Researcher: The binder, an antibody Fv, covers two loop stretches and nearby helical residues of the uncharacterized protein ycf19 from Porphyra purpurea. Numbering runs sequentially along each chain.

The target is: MNTLPGTLNLLLGSIANFSEIYLILILLKLSLAWFPTVNWYNEPFCSLNRITDPYLKLFRGSIPPMFGMDMSPMLGIIFLQCLMVIFNNVRLESA

The starting design is: VH: QVQLQESGPGLVKPSQTLSLTCSFSGFSLSSFPYMVGWIRQPSGKGLEWLAYINPGDITGYNPSLKSRLTISKDTSKNQVSLKITSVTAADTAVYFCARAGQGFFYYWGQGTLVTVSS VL: DIQMTQSTSSLSASVGDRVTITCRASQRIDDYLAWYQQKPGKAVKLLIYYADTLLSGVPSRFSGSGSGTDYTLTISSLQQEDFATYFCQQALGSSRTFGQGTKLEIK

Here is the predicted structure of the unmutated complex.
Amino acid sequence: MNTLPGTLNLLLGSIANFSEIYLILILLKLSLAWFPTVNWYNEPFCSLNRITDPYLKLFRGSIPPMFGMDMSPMLGIIFLQCLMVIFNNVRLESA
Amino acid sequence: QVQLQESGPGLVKPSQTLSLTCSFSGFSLSSFPYMVGWIRQPSGKGLEWLAYINPGDITGYNPSLKSRLTISKDTSKNQVSLKITSVTAADTAVYFCARAGQGFFYYWGQGTLVTVSS
Amino acid sequence: DIQMTQSTSSLSASVGDRVTITCRASQRIDDYLAWYQQKPGKAVKLLIYYADTLLSGVPSRFSGSGSGTDYTLTISSLQQEDFATYFCQQALGSSRTFGQGTKLEIK
């Protein structure tokens, strides 16, 4: 029998799991950027860009480039990690 | 402080091999995910990307010139070299080296002029 | 390969003018575009990356806009030091291609 707190805990857990999967996709995109032969307009790289760029755009320009590269994706990774910690620690089970 | 400086022969005869060296300071090609690349500019014309190399020796070349280009690095000397075989007068240009991150060239050298003539 | 076209090769303007330079890609590049400034005898400088993000240290009078295939560089109030040649460059494909350049001259 689903109660409102149980349903909300399920949703919070689902959001944390989605964030973890999304973080893996972001890390994959950043790892592939290391390779100069990748054409980002070809599949599967085009799809990976479409999935990850809307989030990464939010952080562009937030810090100046360091070491001759854009370090703003690191802020996006940190933010996702903070969300996962928050959603994993926010439980409605204690009632 | 990142600095790049190109060096080259200045004058090369047709059909010979053009060799360019980029010396840099303020960064190392050993462990960071950034690249050094070469771009050229014929007099009064636009920029043409030639090649780049990353710390793992993974290279990229301009497809129209790939058969004539070889890029290499010497990590102990902080140098990147470019060779262009079988040069013609069309290869006369100012050659720049630059450091790239995520496809953008953040730092450029001053350029070195190479003239191909008999 | 993705071809980049700057239809205007030369543009005349006065100090204080608002100037717009355009760049078109042969296919969608989805904001993977940079703008560079080249002055004679000087190193090329990166101004804008990801189409609209200003590199730190670049004056705020420079701005970038556009999407898909059509992009613009805008200088809101032209200064004496801004007379130079401006290039766009795509960063989506494995090849890096540049526009032909737009030379900004004193009127």
């Amino acid at each position: 029998m689903n109660t409102l707190p149980g349903t909300l805990n399920l949703l919070l857990g689902s959001i944390a799991n989605f964030s973890e999967i999304y973080l893996i996709l972001i890390l994959l995109k950043l790892s592939l950027a290391w390779f100069p032969t990748v054409n980002w307009y070809n599949e599967p790289f085009c799809s990976l860009n479409r999935i990850t760029d809307p989030y990464l755009k939010l952080f562009r320009g937030s810090i100046p480039p360091m070491f001759g590269m854009d370090m703003s994706p690191m802020l996006g990774i940190i933010f996702l990690q903070c969300l996962m910690v928050i959603f994993n620690n926010v439980r409605l089970e204690s009632a | 402080q990142v600095q790049l400086q190109e060096s080259g022969p200045g004058l090369v005869k047709p059909s010979q091999t053009l060799s360019l060296t980029c010396s840099f300071s303020g960064f190392s090609l050993s462990s960071f995910p950034y690249m050094v690349g070469w771009i050229r500019q014929p007099s009064g014309k636009g920029l043409e990307w030639l090649a780049y190399i990353n710390p793992g020796d993974i290279t990229g070349y301009n497809p129209s010139l790939k058969s004539r280009l070889t890029i290499s690095k010497d990590t102990s000397k902080n140098q990147v070299s470019l060779k262009i075989t079988s040069v013609t007068a069309a290869d006369t240009a100012v050659y720049f080296c630059a450091r790239a991150g995520q496809g953008f060239f953040y730092y450029w050298g001053q350029g070195t002029l190479v003239t191909v003539s008999s | 390969d993705i071809q980049m076209t700057q239809s205007t090769s030369s543009l005349s303007a006065s100090v204080g003018d608002r100037v717009t330079i355009t760049c078109r890609a042969s296919q969608r590049i989805d904001d993977y575009l940079a703008w560079y400034q080249q002055k004679p005898g000087k190193a090329v400088k990166l101004l804008i990356y990801y189409a609209d993000t200003l590199l730190s240290g670049v004056p705020s009078r420079f701005s970038g806009s556009g999407s898909g295939t059509d992009y613009t560089l805008t200088i809101s109030s032209l200064q004496q030091e801004d007379f130079a040649t401006y290039f766009c460059q795509q960063a989506l494909g494995s090849s890096r291609t540049f526009g032909q350049g737009t030379k900004l001259e004193i009127k």

Modeller: All structures and changes in binding here are computed, and none is measured. Each design is compared with the template, the best design so far.

Researcher: What does heavy-chain R99V do in CDR-H3?

Modeller: It is predicted to improve binding and becomes the template. Arginine's hydrogen bond to the target's F67 backbone disappears, and valine only grazes F67 and G68. However, heavy-chain V2 and Y107 now lie against F67, so the smaller side chain may let others gather around that ring.

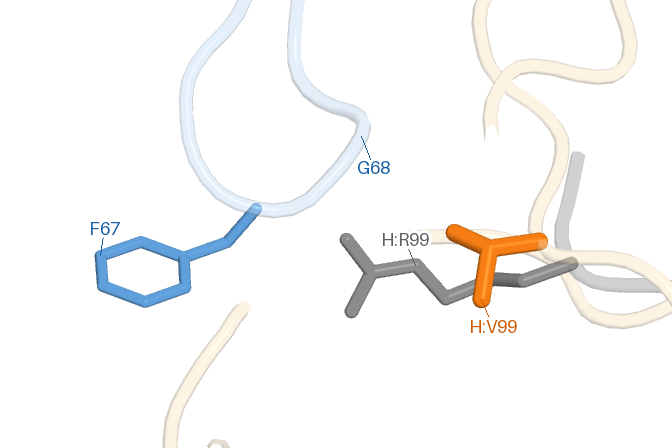
Heavy-chain R99V beside target F67 and G68, with the old side chain gray, the new one orange and target residues blue. In every panel, a dashed line is a polar contact in that particular model; the discussion ignores those that don't recur across predictions.

Researcher: And heavy-chain P55V/I58Y/Y107F with light-chain L92M?

Modeller: Predicted binding is about level, so the template stays. Heavy-chain Y58 adds a hydrogen bond to target T37, but V55 loses target W34 and F107 loses target G68. Light-chain M92 keeps leucine's contacts with target W40 and Y41. Gains and losses may cancel.

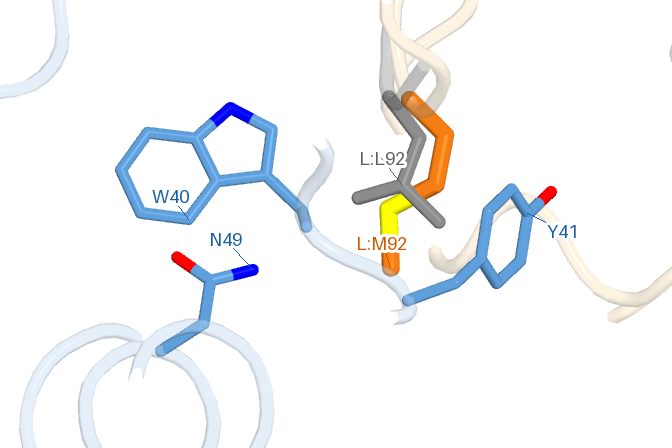
Light-chain L92M with target W40, Y41 and N49.

Researcher: What about light-chain L92I alone, in CDR-L3?

Modeller: The modelled interaction hardly changes, and the template is kept. Isoleucine gives up contact with target Y41 but preserves the hydrogen bond to W40, which joins two backbones and needs no particular side chain.

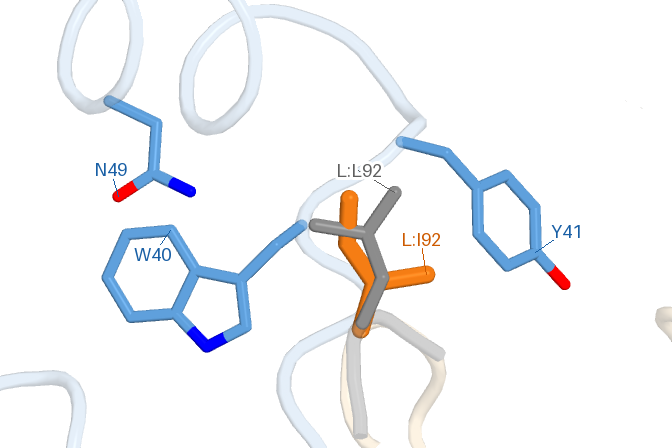
Light-chain L92I near target W40, Y41 and N49.

Researcher: How does heavy-chain P33V/M35I/I58M fare with light-chain Y50E?

Modeller: It is predicted to impair binding greatly. In the template, those heavy-chain positions cover target W34, F35 and P36, while light-chain Y50 rests against target R60. This design cannot be placed reliably on the target, so there are no new contacts to explain the loss.

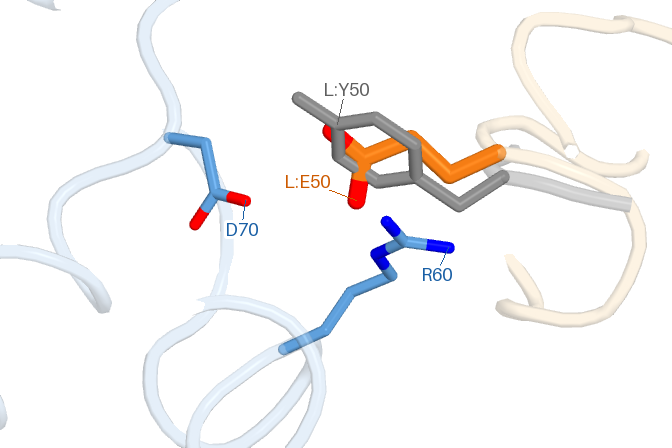
Light-chain Y50E with target R60 and D70.

Researcher: What comes of heavy-chain M35I/G60L/V99R with light-chain G93D?

Modeller: The modelled interaction gets stronger, and all four replacements enter the template. Heavy-chain I35, in CDR-H1, keeps target W34 and adds P36. In CDR-H2, L60 covers target P36 and T37, where glycine offered almost nothing. Heavy-chain R99 regains its bond to the F67 backbone, while light-chain D93 only brushes target N39. Better hydrophobic coverage of P36 is a plausible cause, especially as valine was earlier favored at 99, but no replacement is isolated.

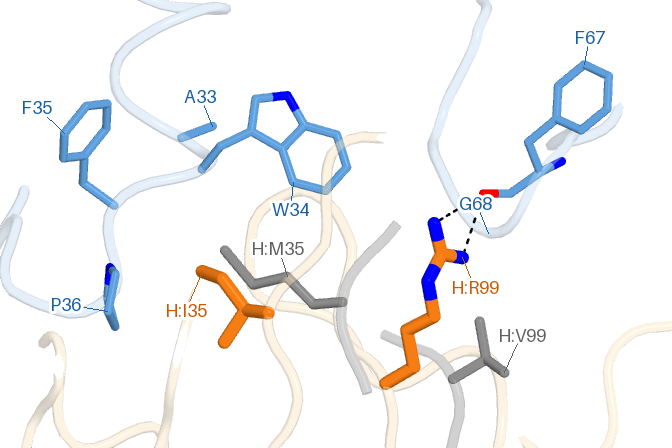
Heavy-chain M35I/V99R with target W34, P36, F67 and G68.

Researcher: And heavy-chain V36I/G56L with light-chain T53I/L92I?

Modeller: This is predicted to improve binding slightly, and it becomes the template. Heavy-chain L56 reaches target F35, which glycine did not. In CDR-L2, light-chain I53 settles against target R60 and G61, which threonine only skimmed. Heavy-chain I36 stays off the target, and light-chain I92 keeps leucine's contacts. The added nonpolar contact may account for the small gain.

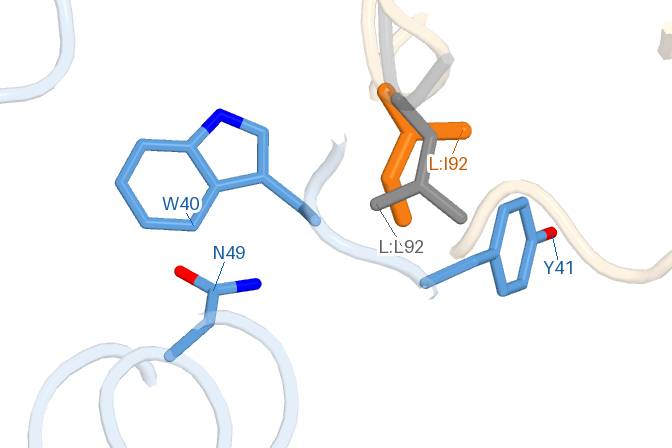
Light-chain L92I beside target W40, Y41 and N49.

Researcher: What happens with heavy-chain I36D/I58G/F104Y and light-chain D93S?

Modeller: The modelled interaction gets much weaker. Glycine at heavy-chain 58 removes the side chain covering target F35 and P36, whereas light-chain S93 retains a hydrogen bond to target N39. Heavy-chain 36 and 104 have no stable target contact before or after, though a charge at hydrophobic position 36 could disturb the antibody's fold.

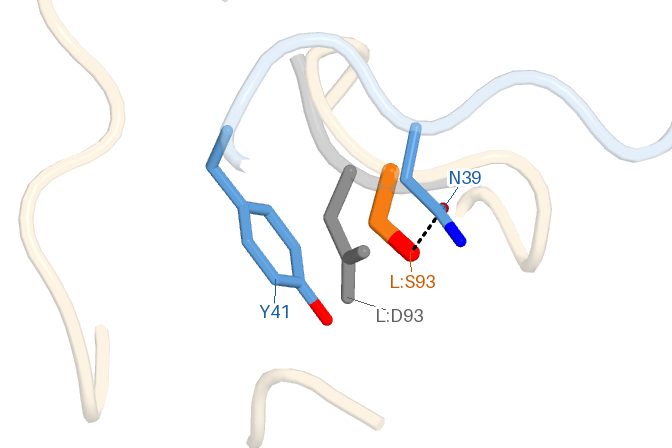
Light-chain D93S with target N39 and Y41.

Researcher: How about heavy-chain P33R/I58Y/Q102W with light-chain Y50Q?

Modeller: That is predicted to impair binding severely, and no dependable arrangement of the complex emerges. In the template, heavy-chain P33 touches target W34, Q102 bonds to the target's D70 backbone, and light-chain Y50 meets target R60. Bulky arginine and tryptophan might crowd the interface, but that is conjecture.

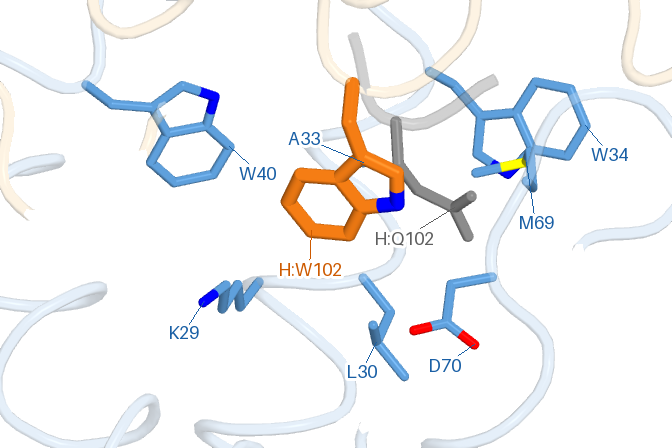
Heavy-chain Q102W among target K29, W34, W40, M69 and D70.

Researcher: What does light-chain Q27F do in CDR-L1?

Modeller: It leaves predicted binding about the same and is not carried forward. Phenylalanine lies against target Y41, which glutamine scarcely reached, but light-chain I92 loses its packing against target W40, perhaps offsetting the gain.

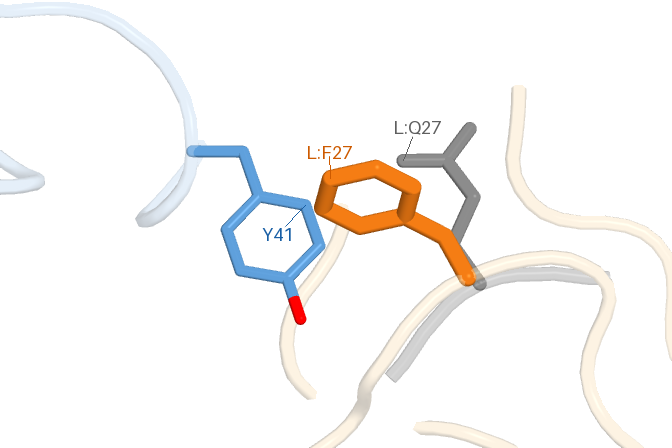
Light-chain Q27F beside target Y41.

Researcher: And heavy-chain F32W with light-chain Y32Q/L55F/D93Y?

Modeller: Here the modelled interaction gets far weaker. Light-chain Y32, in CDR-L1, hydrogen-bonds to target K29, N49, D53 and R60, whereas glutamine merely grazes N49. Light-chain Y93 trades a hydrogen bond to target N39 for packing, F55 keeps target P65, and heavy-chain W32 adds little. Losing the tyrosine's polar network is a likely cause, though it is not tested alone.

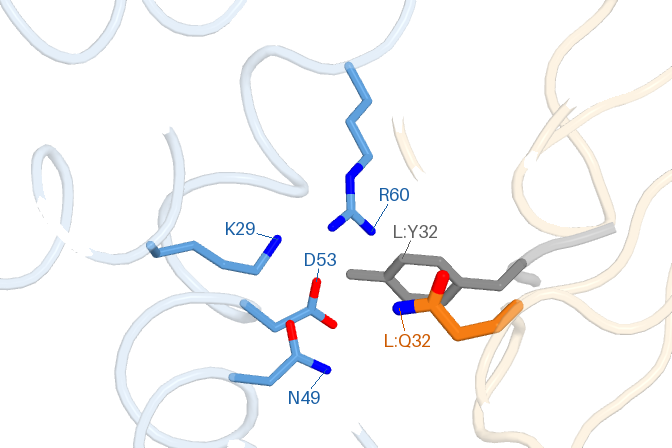
Light-chain Y32Q with target K29, N49, D53 and R60.

Researcher: What follows from heavy-chain N54L/A100V with light-chain D93L/S94M?

Modeller: These replacements are predicted to impair binding greatly. Heavy-chain L54 cannot make asparagine's hydrogen bond to the target's W34 backbone, and light-chain L93 loses the bond to target N39. Light-chain M94 gains a backbone bond to target P36, but heavy-chain P33 and I35 come away from W34. The new nonpolar contacts seem a poor substitute for those lost.

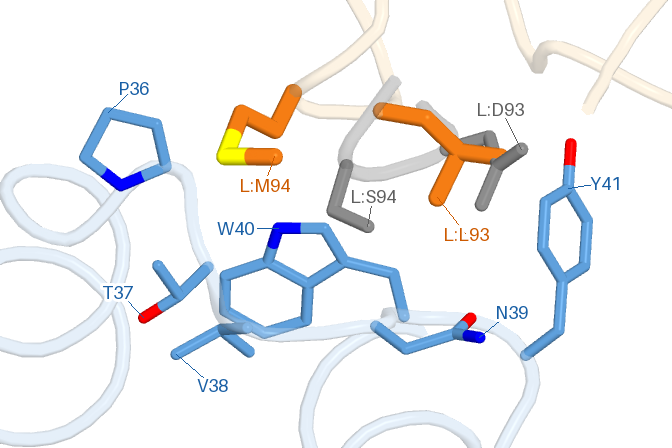
Light-chain D93L/S94M along target P36 to Y41.

Researcher: What about heavy-chain D57G, in CDR-H2?

Modeller: Predicted binding is essentially unchanged, so the template stands. Neither residue holds a contact with the target. Nearby, heavy-chain N54 loses its bond to target W34 while P55 and L56 gain packing there, possibly an even exchange.

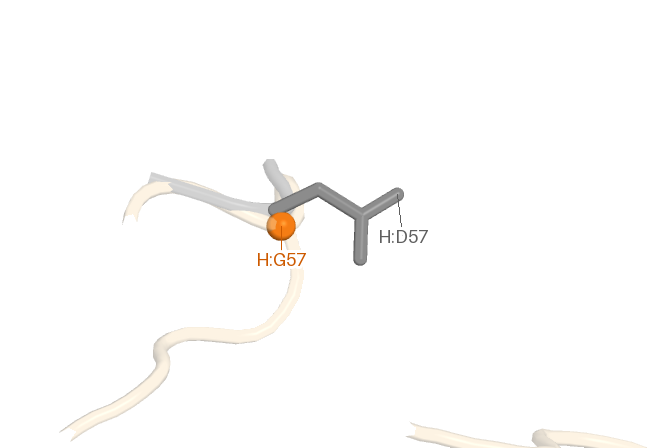
Heavy-chain D57G, with no target residue close enough to draw.

Researcher: And light-chain R96V, in CDR-L3?

Modeller: The modelled interaction gets weaker. Arginine donates a hydrogen bond to the target's P36 backbone, while short, nonpolar valine makes no lasting contact. Heavy-chain Q102 also loses its bond to target D70, suggesting that the arginine helps seat the wider interface.

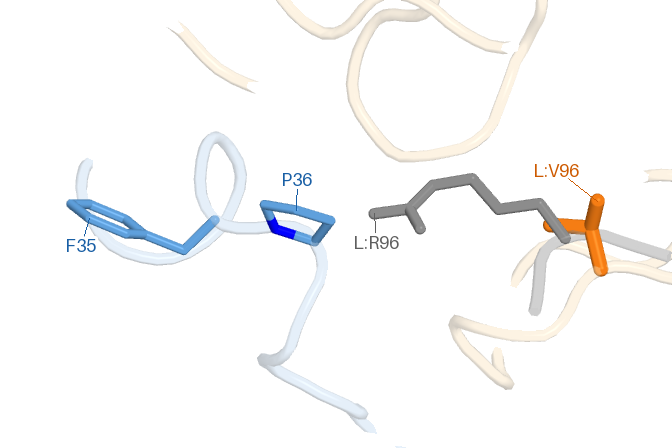
Light-chain R96V near target F35 and P36.

Researcher: How does heavy-chain Y34M/Y106L fare with light-chain Y50E/I53L?

Modeller: It is predicted to impair binding sharply. It removes the heavy-chain Y106 ring that spans target P65, G68 and M69, along with the light-chain Y50 ring beside target R60. Those broad surfaces may matter, but the complex is too uncertain to show what takes their place.

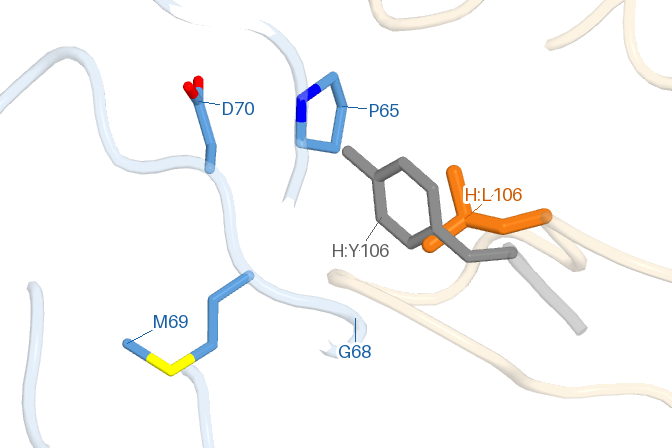
Heavy-chain Y106L with target P65, G68, M69 and D70.

Researcher: What does heavy-chain I58D do in CDR-H2?

Modeller: The modelled interaction holds about steady, and the template keeps isoleucine. Aspartate still touches target F35 and P36 and adds hydrogen bonds to T37. Meanwhile, light-chain I92 and R96 lose their bonds to the target backbone, which may cancel the benefit.

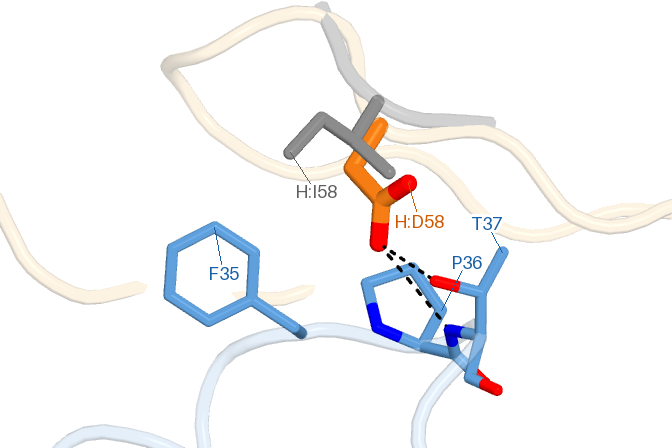
Heavy-chain I58D beside target F35, P36 and T37.

Researcher: And heavy-chain I35Y/N54W/G101T with light-chain I92L?

Modeller: The modelled interaction becomes much weaker. Heavy-chain Y35 and W54 both lose target W34, and L56 and I58 come off target F35, although T101 gains a bond to the target's G68 backbone. Light-chain L92 keeps isoleucine's contacts. The large rings may push CDR-H2 out of place.

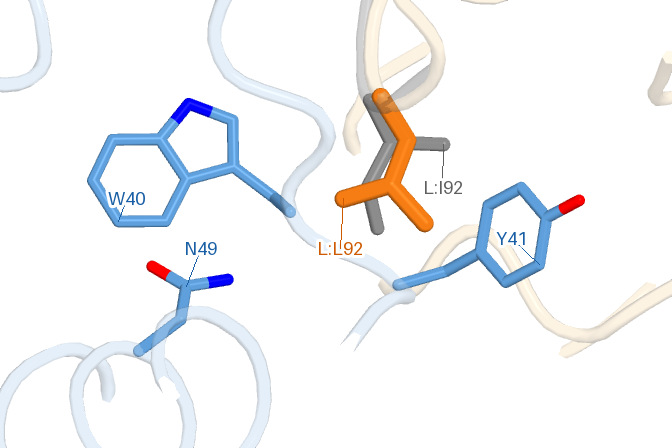
Light-chain I92L with target W40, Y41 and N49.

Researcher: Which design is best overall?

Modeller: The one carrying heavy-chain M35I/V36I/G56L/G60L and light-chain T53I/L92I/G93D, with heavy-chain R99 as at the start. It is predicted to bind far better than the starting design, and its interface is modelled with confidence.

Its sequence is: VH: QVQLQESGPGLVKPSQTLSLTCSFSGFSLSSFPYIIGWIRQPSGKGLEWLAYINPLDITLYNPSLKSRLTISKDTSKNQVSLKITSVTAADTAVYFCARAGQGFFYYWGQGTLVTVSS VL: DIQMTQSTSSLSASVGDRVTITCRASQRIDDYLAWYQQKPGKAVKLLIYYADILLSGVPSRFSGSGSGTDYTLTISSLQQEDFATYFCQQAIDSSRTFGQGTKLEIK

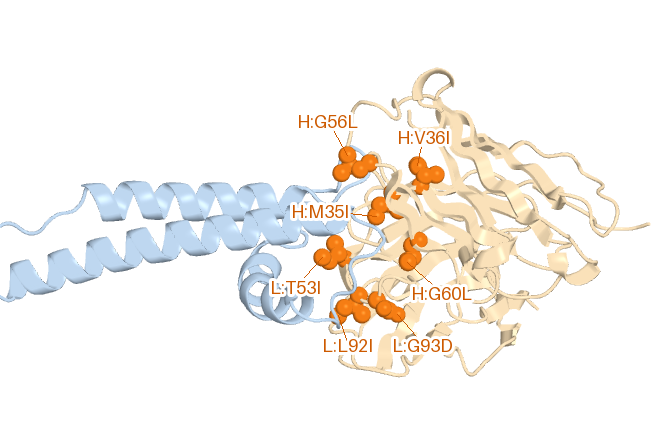
The whole final complex, target pale blue and binder pale orange, with side chains that differ from the start as orange spheres.

Researcher: What does this target want from a binder?

Modeller: The predictions favor medium-sized aliphatic side chains around target W34 to T37, at heavy-chain 35, 56, 58 and 60, although 58 also tolerates aspartate. They also favor hydrogen-bond donors aimed at that stretch's backbone: light-chain R96, supported by a single replacement, and less certainly heavy-chain N54.

Elsewhere, the favored design has light-chain Y32 in the target's polar patch around D53, light-chain Y50 and I53 against target R60, and heavy-chain Q102 and Y106 across target P65 to D70. Light-chain 92 binds target W40 through its backbone and accepts leucine or isoleucine, while a polar residue at 93 bonds to target N39.

The predictions argue against losing light-chain R96. On the less direct evidence of combined replacements, they also discourage removing the interface tyrosines, putting large rings at heavy-chain 35 and 54, or placing a charge at heavy-chain 36. An added contact is worth little if it displaces one already there.